The starting design is a 119-residue nanobody that sets all three CDR loops against an anti-sigma factor antagonist from Streptomyces. Every structure here is a prediction, and changes in binding are judged from those predictions, with no lab measurement.

Target sequence: MPPHHGARPRPLPSEQTAATADISVVSLHGAIDHHTVDDLSDTLLFPRGTAAARTVINLSAVTFIDSSGINAFITAHHAAQRAGGWLRLAGPIEPVLRVIQIVGLDEIMGCYPSTRRALAA

Starting nanobody: QVQLVESGGGLVQAGGTLKLSCAASGSLSNVLLMAWYRQAPGKQRELVASIVFIGFTRYADSVKGRFTISKDNAENTLYLRMNSLKPEDTAVYYCKAFDFEDQELAAYWGQGTQVTVSS

Computed backbone of the complex, before any changes:
């Protein structure tokens, strides 16, 4: 199998559901990095369904995150605050949680071990 | 491949001021955090201050109001300005960086610079 050429921006697979009338859950899959971060930003800034400014990001299927992804979450956090809402992180696996803790993202927005816990907060 | 080199340590009287520098040689492409740690004889290495890539800073309670961490992005240099120094601040001070290299988180440490505060 030959190696592929030319890095194209990769989609970051996601699902969005309305957990309540006011809260959306966005479940992300795969690596959040410079290849996928533009797609992530579109997902976080242009949500479907209700215009709820309250979002739980389910990270349980996210395998990797770098500084570009962290910056996208911070940008989305500020957008949510301007709209009177919030952004909460849920279910990061150990490698992702470690990055979150090193940079202190869990001090900027809530970070919970599961979507259920993030919804109940 | 990345080396962190501390400078600015020395002997100072209590109440004095020092400014530590940490220069990175080599390329730090995706820095998440830089920090100063210190280790006094017979004690564990402890965090003194940190600065994340978005500018958020943290300080140990023992140095709040006396020490200031800053970073010069153009020169890729980390600083620690230490005012009102106390004998308890005597330690080897280490620079640390967390950086991504090929999606692997890497921690880099400097060799340390000695700070000695006399009464």
């Amino acid at each position: 199998m030959p190696p592929h050429h030319g890095a194209r921006p990769r989609p970051l697979p996601s699902e969005q559901t309305a957990a309540t009338a006011d809260i959306s859950v966005v479940s992300l899959h795969g690596a959040i990095d410079h290849h996928t971060v533009d797609d992530l930003s579109d997902t976080l800034l242009f949500p479907r369904g209700t215009a709820a400014a309250r979002t739980v990001i389910n990270l349980s299927a996210v395998t990797f995150i770098d500084s570009s992804g962290i910056n996208a979450f911070i940008t989305a956090h500020h957008a949510a605050q301007r709209a009177g809402g919030w952004l909460r992180l849920a279910g990061p696996i150990e490698p992702v949680l470690r990055v979150i803790q090193i940079v202190g993202l869990d001090e900027i927005m809530g970070c919970y071990p599961s979507t259920r816990r993030a919804l109940a907060a | 491949q990345v080396q962190l080199v501390e400078s600015g340590g020395g002997l100072v009287q209590a109440g004095g001021t020092l400014k530590l520098s940490c220069a990175a040689s080599g390329s730090l492409s995706n820095v998440l955090l830089m920090a100063w740690y210190r280790q006094a004889p017979g004690k564990q290495r402890e965090l003194v201050a940190s600065i994340v890539f978005i500018g958020f800073t943290r300080y140990a309670d023992s140095v709040k109001g006396r020490f200031t961490i800053s970073k010069d992005n153009a020169e890729n240099t980390l600083y620690l300005r230490m005012n009102s120094l106390k004998p308890e601040d005597t330690a080897v001070y280490y620079c640390k960086a967390f950086d991504f290299e090929d999606q692997e988180l890497a921690a880099y440490w400097g060799q340390g610079t000695q700070v000695t505060v006399s009464s």

Numbering runs sequentially along each chain, with no antibody scheme. In CDR1, N30 hydrogen-bonds to target S67, L32 lies against target S67 and V103, and L33 meets target I102. In CDR2, V52 touches target V103, F53 covers target S67, I70 and N71, and R58 forms a salt bridge with target E107. CDR3 spans the target's helical I102 and V99 and its loop residues D33, F64 and D66. This design is the first reference, and any design that outperforms the reference replaces it.

The first edit, F98->D, changes a CDR3 phenylalanine that rests against target I102. The design underperforms in silico. It has no reliable pose to read contacts from, but a carboxylate is probably a poor substitute for a ring beside a hydrophobic side chain.

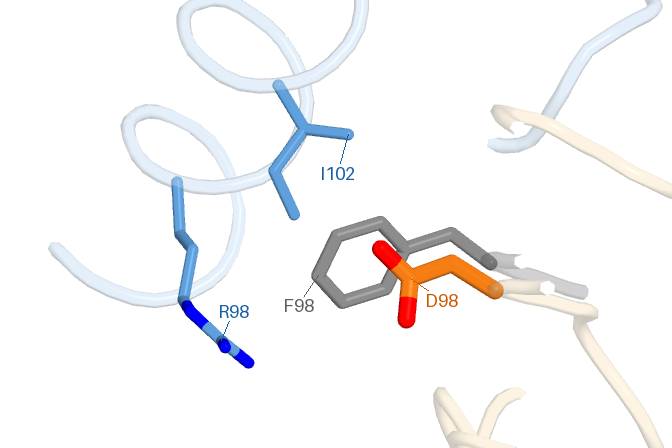
Binder edit F98->D near target R98 and I102, with the old side chain gray, the new one orange and target residues blue. Only one of the repeated predictions is pictured each time, with dashes for its possible hydrogen bonds; the discussion ignores those that don't recur across predictions.

Further along CDR3, Q103->Y replaces a glutamine that hydrogen-bonds to target D33 and touches target F64. Predicted binding is stronger, and this design becomes the reference. Tyrosine keeps both contacts and also lies against D33, while binder L105 now reaches target R98. The likely advantage is that one side chain offers both a ring for F64 and a hydrogen-bond donor for the aspartate.

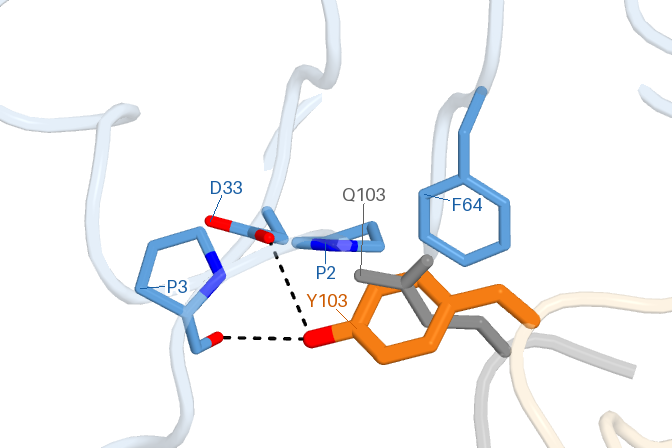
Binder edit Q103->Y with target D33 and F64.

Y103->T puts a small hydroxyl-bearing residue in place of the tyrosine that spans target D33 and F64. It is predicted to impair binding. The pose is uncertain, though threonine is plausibly too short to serve both partners.

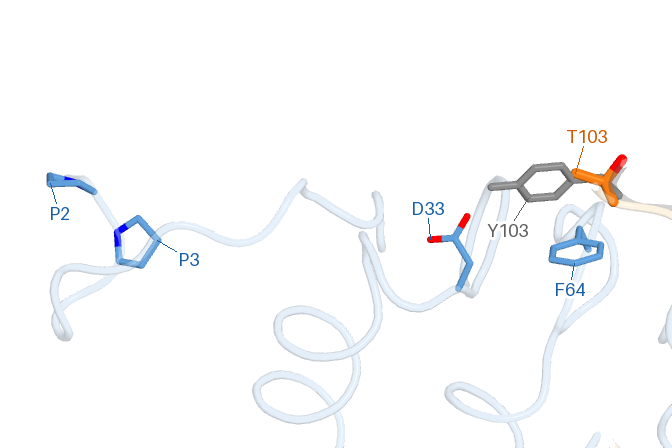
Binder edit Y103->T with target D33 and F64.

L105->V shortens the CDR3 leucine that leans on target R98. The result is a poorer predicted binder. Valine only grazes target R98 and V99, which suggests that leucine's extra reach is needed to meet this helix.

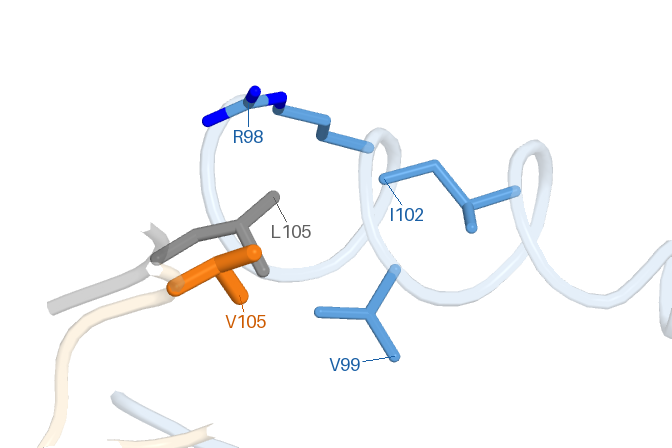
Binder edit L105->V with target R98, V99 and I102.

Y103->E swaps the binder's partner for target D33 and F64 for an acid. Predicted binding weakens, and the nanobody cannot be placed with confidence. Glutamate normally cannot donate a hydrogen bond and would bring negative charge toward D33, either of which could account for the loss.

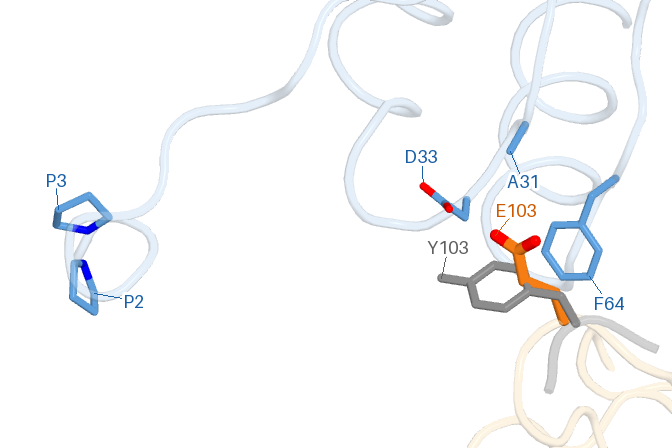
Binder edit Y103->E with target A31, D33 and F64.

With Y103->P, proline takes the place of the ring that contacts target D33 and F64. This is predicted to be very harmful. No dependable pose emerges. Proline offers D33 no donor and restricts the backbone, so it may distort CDR3 as well as remove contacts.

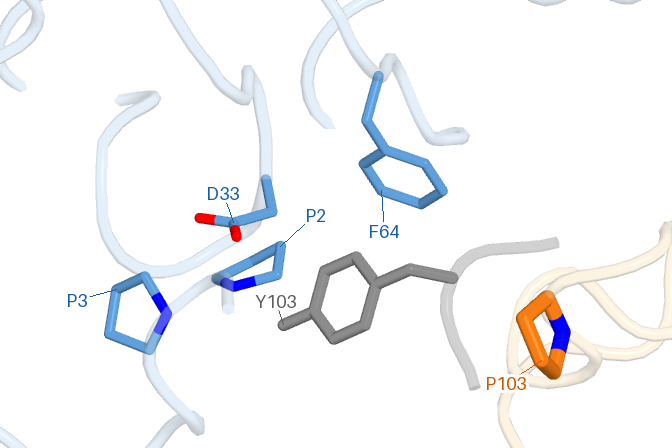
Binder edit Y103->P, laid onto the earlier design's pose, with target D33 and F64.

L105->W enlarges the binder side chain that touches target R98. The design underperforms by a wide margin in silico, and its placement is unreliable. The indole may be too bulky for the space beside the helix. Together with the valine result, this suggests a site suited to something of leucine's size.

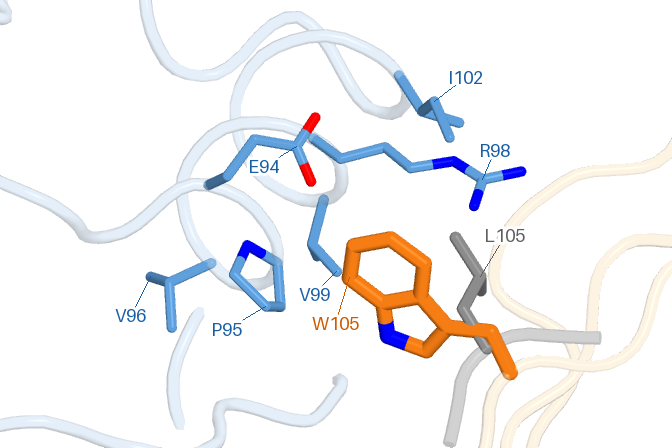
Binder edit L105->W with target P95, R98, V99 and I102.

Y103->F removes only the hydroxyl from the tyrosine that hydrogen-bonds to target D33 and rests on F64. The design is a poorer predicted binder. Its pose is too uncertain to interpret, but so small an edit implies that the hydroxyl matters and that a ring alone is insufficient.

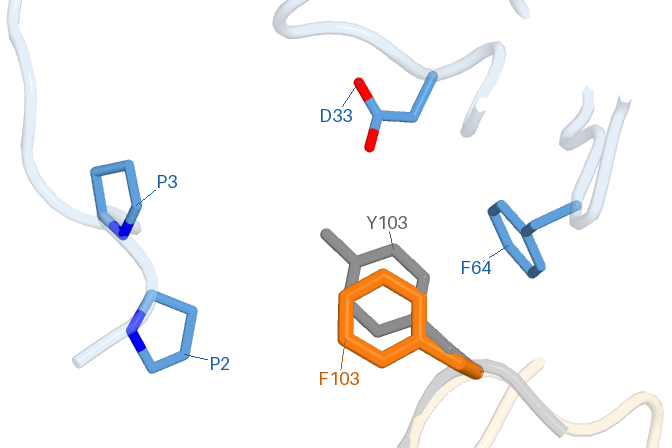
Binder edit Y103->F with target D33 and F64.

Y103->N trades the same tyrosine, with its contacts to target D33 and F64, for a short amide. Predicted binding is much weaker, and the model settles on no clear pose. Asparagine can donate a hydrogen bond but may lack the reach, although that does not explain why it fares worse than threonine.

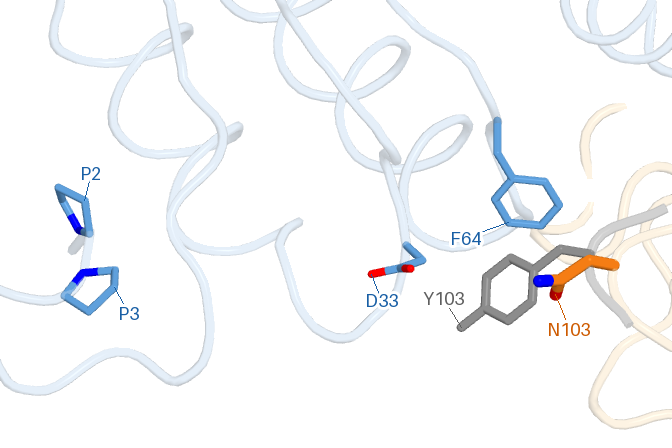
Binder edit Y103->N with target D33 and F64.

Y103->R brings a long, positive side chain to the position facing target D33 and F64. It is predicted to impair binding. Arginine does form a salt bridge with D33 and touch F64, and binder L105 gains contact with target V99. The contacts alone do not explain the loss; perhaps a flexible chain fits here less well than a rigid ring.

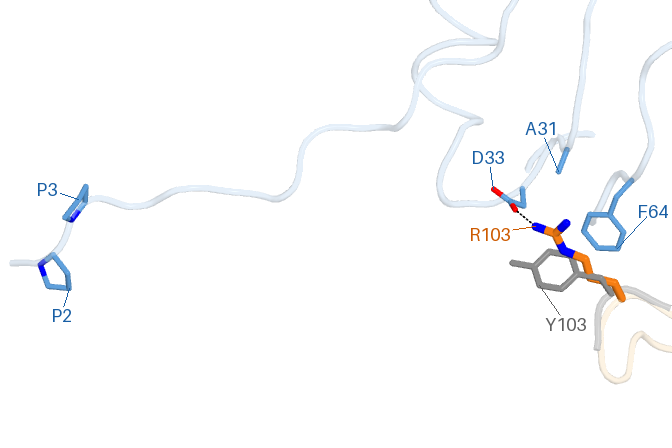
Binder edit Y103->R with target A31, D33 and F64.

In CDR2, R58->M replaces the arginine that pairs with target E107. This design underperforms in silico and yields no trustworthy pose. Methionine retains much of the length but has neither the charge nor the hydrogen-bond donors, so the polar tip is probably what is missed.

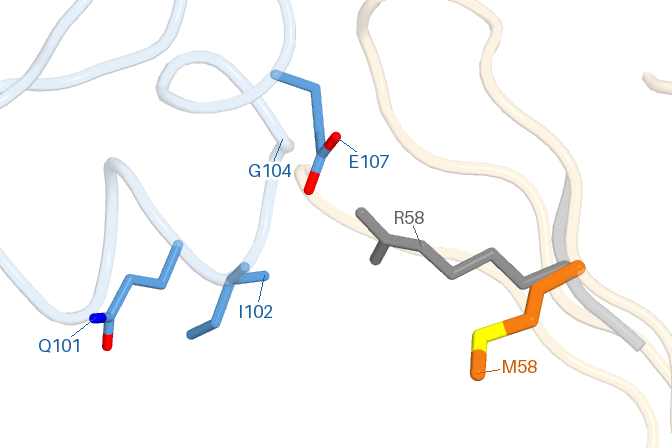
Binder edit R58->M with target Q101, I102, G104 and E107.

R58->Y exchanges that same partner of target E107 for an aromatic residue with a hydroxyl. Predicted binding is weaker. The pose is again unresolved, but a neutral hydroxyl on a stiff ring seems unable to stand in for arginine's long, charged, hydrogen-bonding side chain.

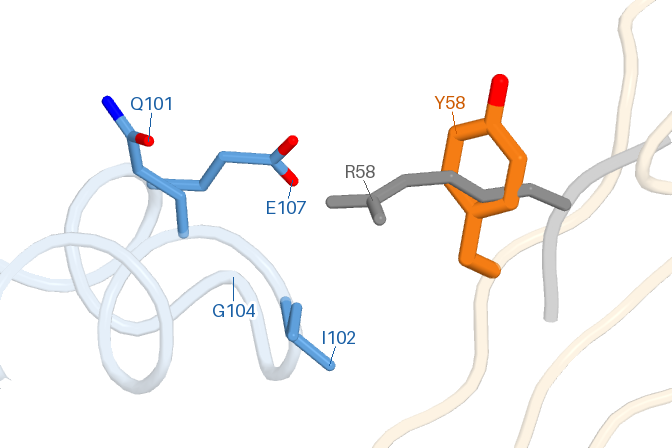
Binder edit R58->Y with target Q101, I102, G104 and E107.

V52->S makes a small polar residue of the CDR2 valine that touches target V103. It is predicted to improve binding greatly, and the design becomes the reference. Serine stays against V103 and hydrogen-bonds to its backbone. Binder I54 now meets target V103 and binder F56 meets target G104. Binder R58 gives up its salt bridge for a hydrogen bond to the backbone of target Q101, and binder Y103 no longer packs against target D33. A small hydroxyl probably satisfies exposed backbone at this helix end and lets CDR2 settle closer.

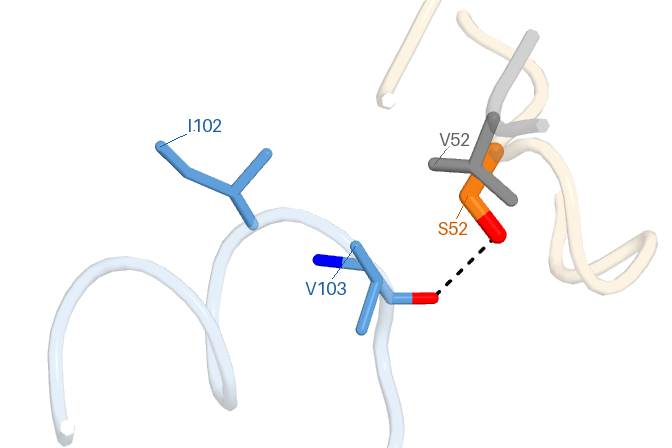
Binder edit V52->S with target I102 and V103.

The next design combines F53->M and F100->T. In the reference, binder F53 covers target S67, I70 and V103, and binder F100 covers target F64, D66 and V99. The pair outperforms the reference in silico, and both edits are carried forward. Methionine keeps the same partners, while threonine retains only F64. Binder N30 now bonds to target S67 through backbone, binder I54 takes over target G104 from F56, and binder Y103 packs against target D33 again. Shedding two bulky rings may ease the fit, but neither edit can be credited alone.

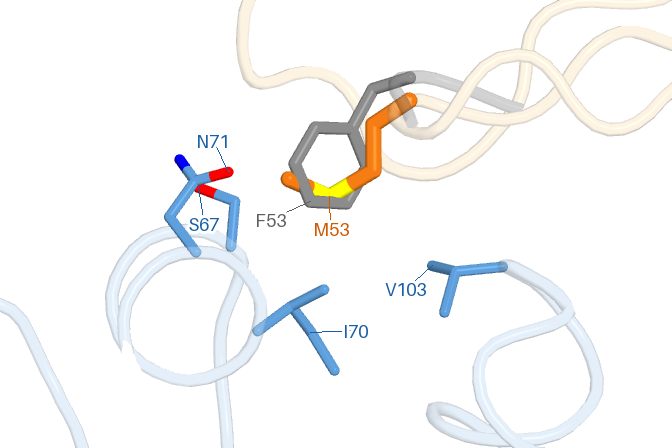
Binder edit F53->M with target S67, I70, N71 and V103.

N30->Q and S52->F also come together. Binder N30 hydrogen-bonds to target S67 and N71, and binder S52 to the backbone of target V103. The design is a far poorer predicted binder. Glutamine bonds to S67 and touches target D66 but loses N71. Phenylalanine spreads over target I102, V103 and G104 without the backbone bond. Binder L32 gains target I102, and the R58 salt bridge returns. The lost hydrogen bonds or the added bulk may outweigh these gains, though the blame cannot be divided between the edits.

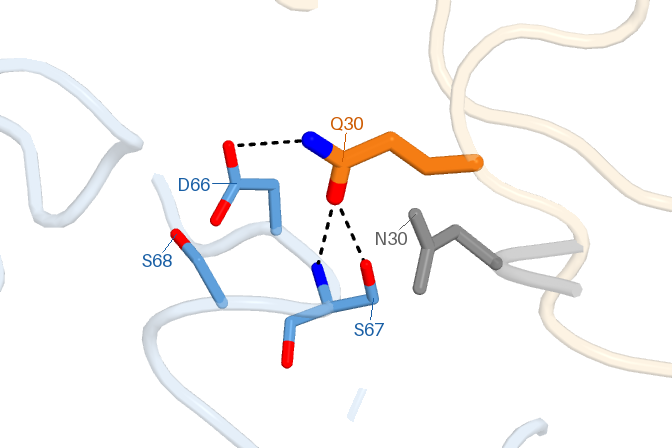
Binder edit N30->Q with target D66, S67 and S68, the old binder laid onto the new pose.

Y103->D places a short acid where the binder's tyrosine bonds to target D33 and lies against F64. The edit is predicted to be harmful. Aspartate still touches F64, but it sits close to the like charge of D33. That repulsion and the missing hydrogen bond probably outweigh new contacts from binder F56 to target G104 and from binder T100 to target D66.

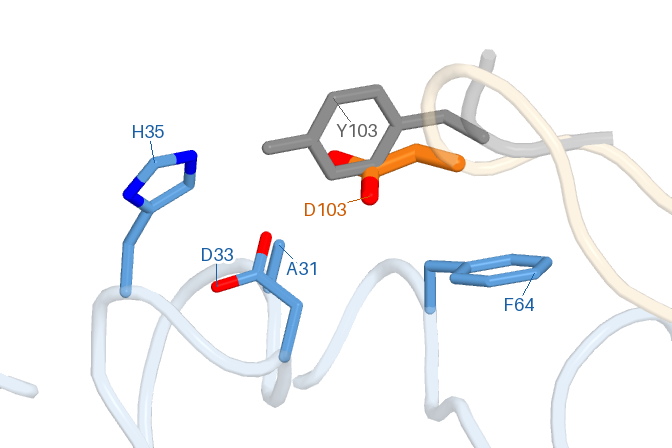
Binder edit Y103->D with target D33, H35 and F64.

In CDR1, L33->F enlarges the leucine that sits against target I102. Predicted binding is far weaker. Phenylalanine touches the same residue, and the bond from binder N30 to target S67 shifts from backbone to side chain. These modest changes do not explain so large a loss, though the ring may crowd the neighboring loops.

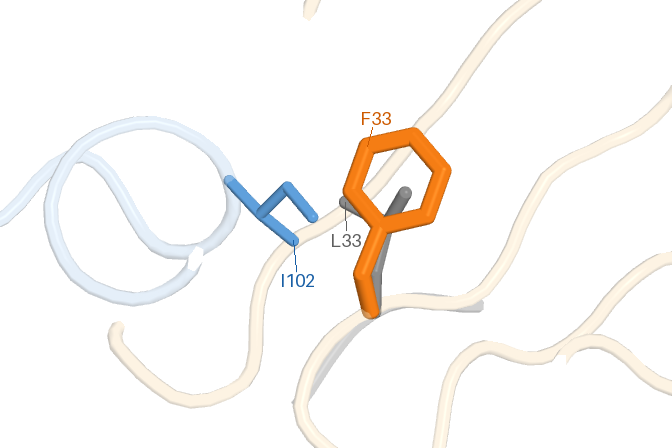
Binder edit L33->F with target I102.

F56->V shrinks a CDR2 residue that lies against target E107. The design is a better predicted binder and becomes the reference. Valine touches target G104, binder I54 moves from G104 to target L105, and binder R58 regains its salt bridge with E107. Removing the ring plausibly clears room for arginine to reach the glutamate.

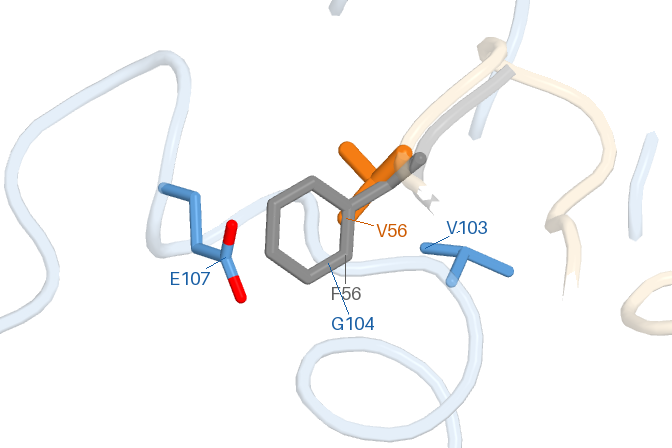
Binder edit F56->V with target V103, G104 and E107.

This design is the best overall, carrying V52->S, F53->M, F56->V, F100->T and Q103->Y. It far outperforms the start in silico, and its interface is predicted with confidence.

Final nanobody: QVQLVESGGGLVQAGGTLKLSCAASGSLSNVLLMAWYRQAPGKQRELVASISMIGVTRYADSVKGRFTISKDNAENTLYLRMNSLKPEDTAVYYCKAFDTEDYELAAYWGQGTQVTVSS

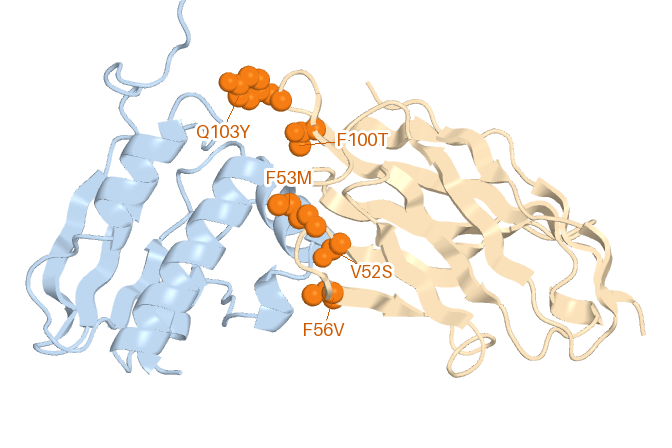
The final complex, with the target pale blue, the binder pale orange and the side chains that differ from the start as orange spheres.

The predictions favor moderately sized hydrophobic side chains around the target's I102 and V103. Binder L32, L33, M53 and I54 cover this patch, with I54 extending to target I74, L105 and I108, while binder L105 meets target R98 and I102. At binder 33 and 105, leucine does better than the larger aromatics tried, and valine appears too short at 105. Binder 98 is better left as phenylalanine than made acidic.

Around that patch, the predictions favor well-placed hydrogen bonds. Binder 52 does best with a small hydroxyl for the backbone of target V103. Binder 58 prefers arginine, which reaches the backbone of target Q101 and I102 as well as E107, with a compact valine nearby at 56. Binder N30 ties down target S67 and N71, although it is never varied alone. Facing target D33 and F64, binder 103 does best with tyrosine, apparently for its ring and donor together. The things to avoid are acids, proline or short side chains at that position, extra bulk near target I102, and the assumption that an added salt bridge or more contacts must mean stronger predicted binding.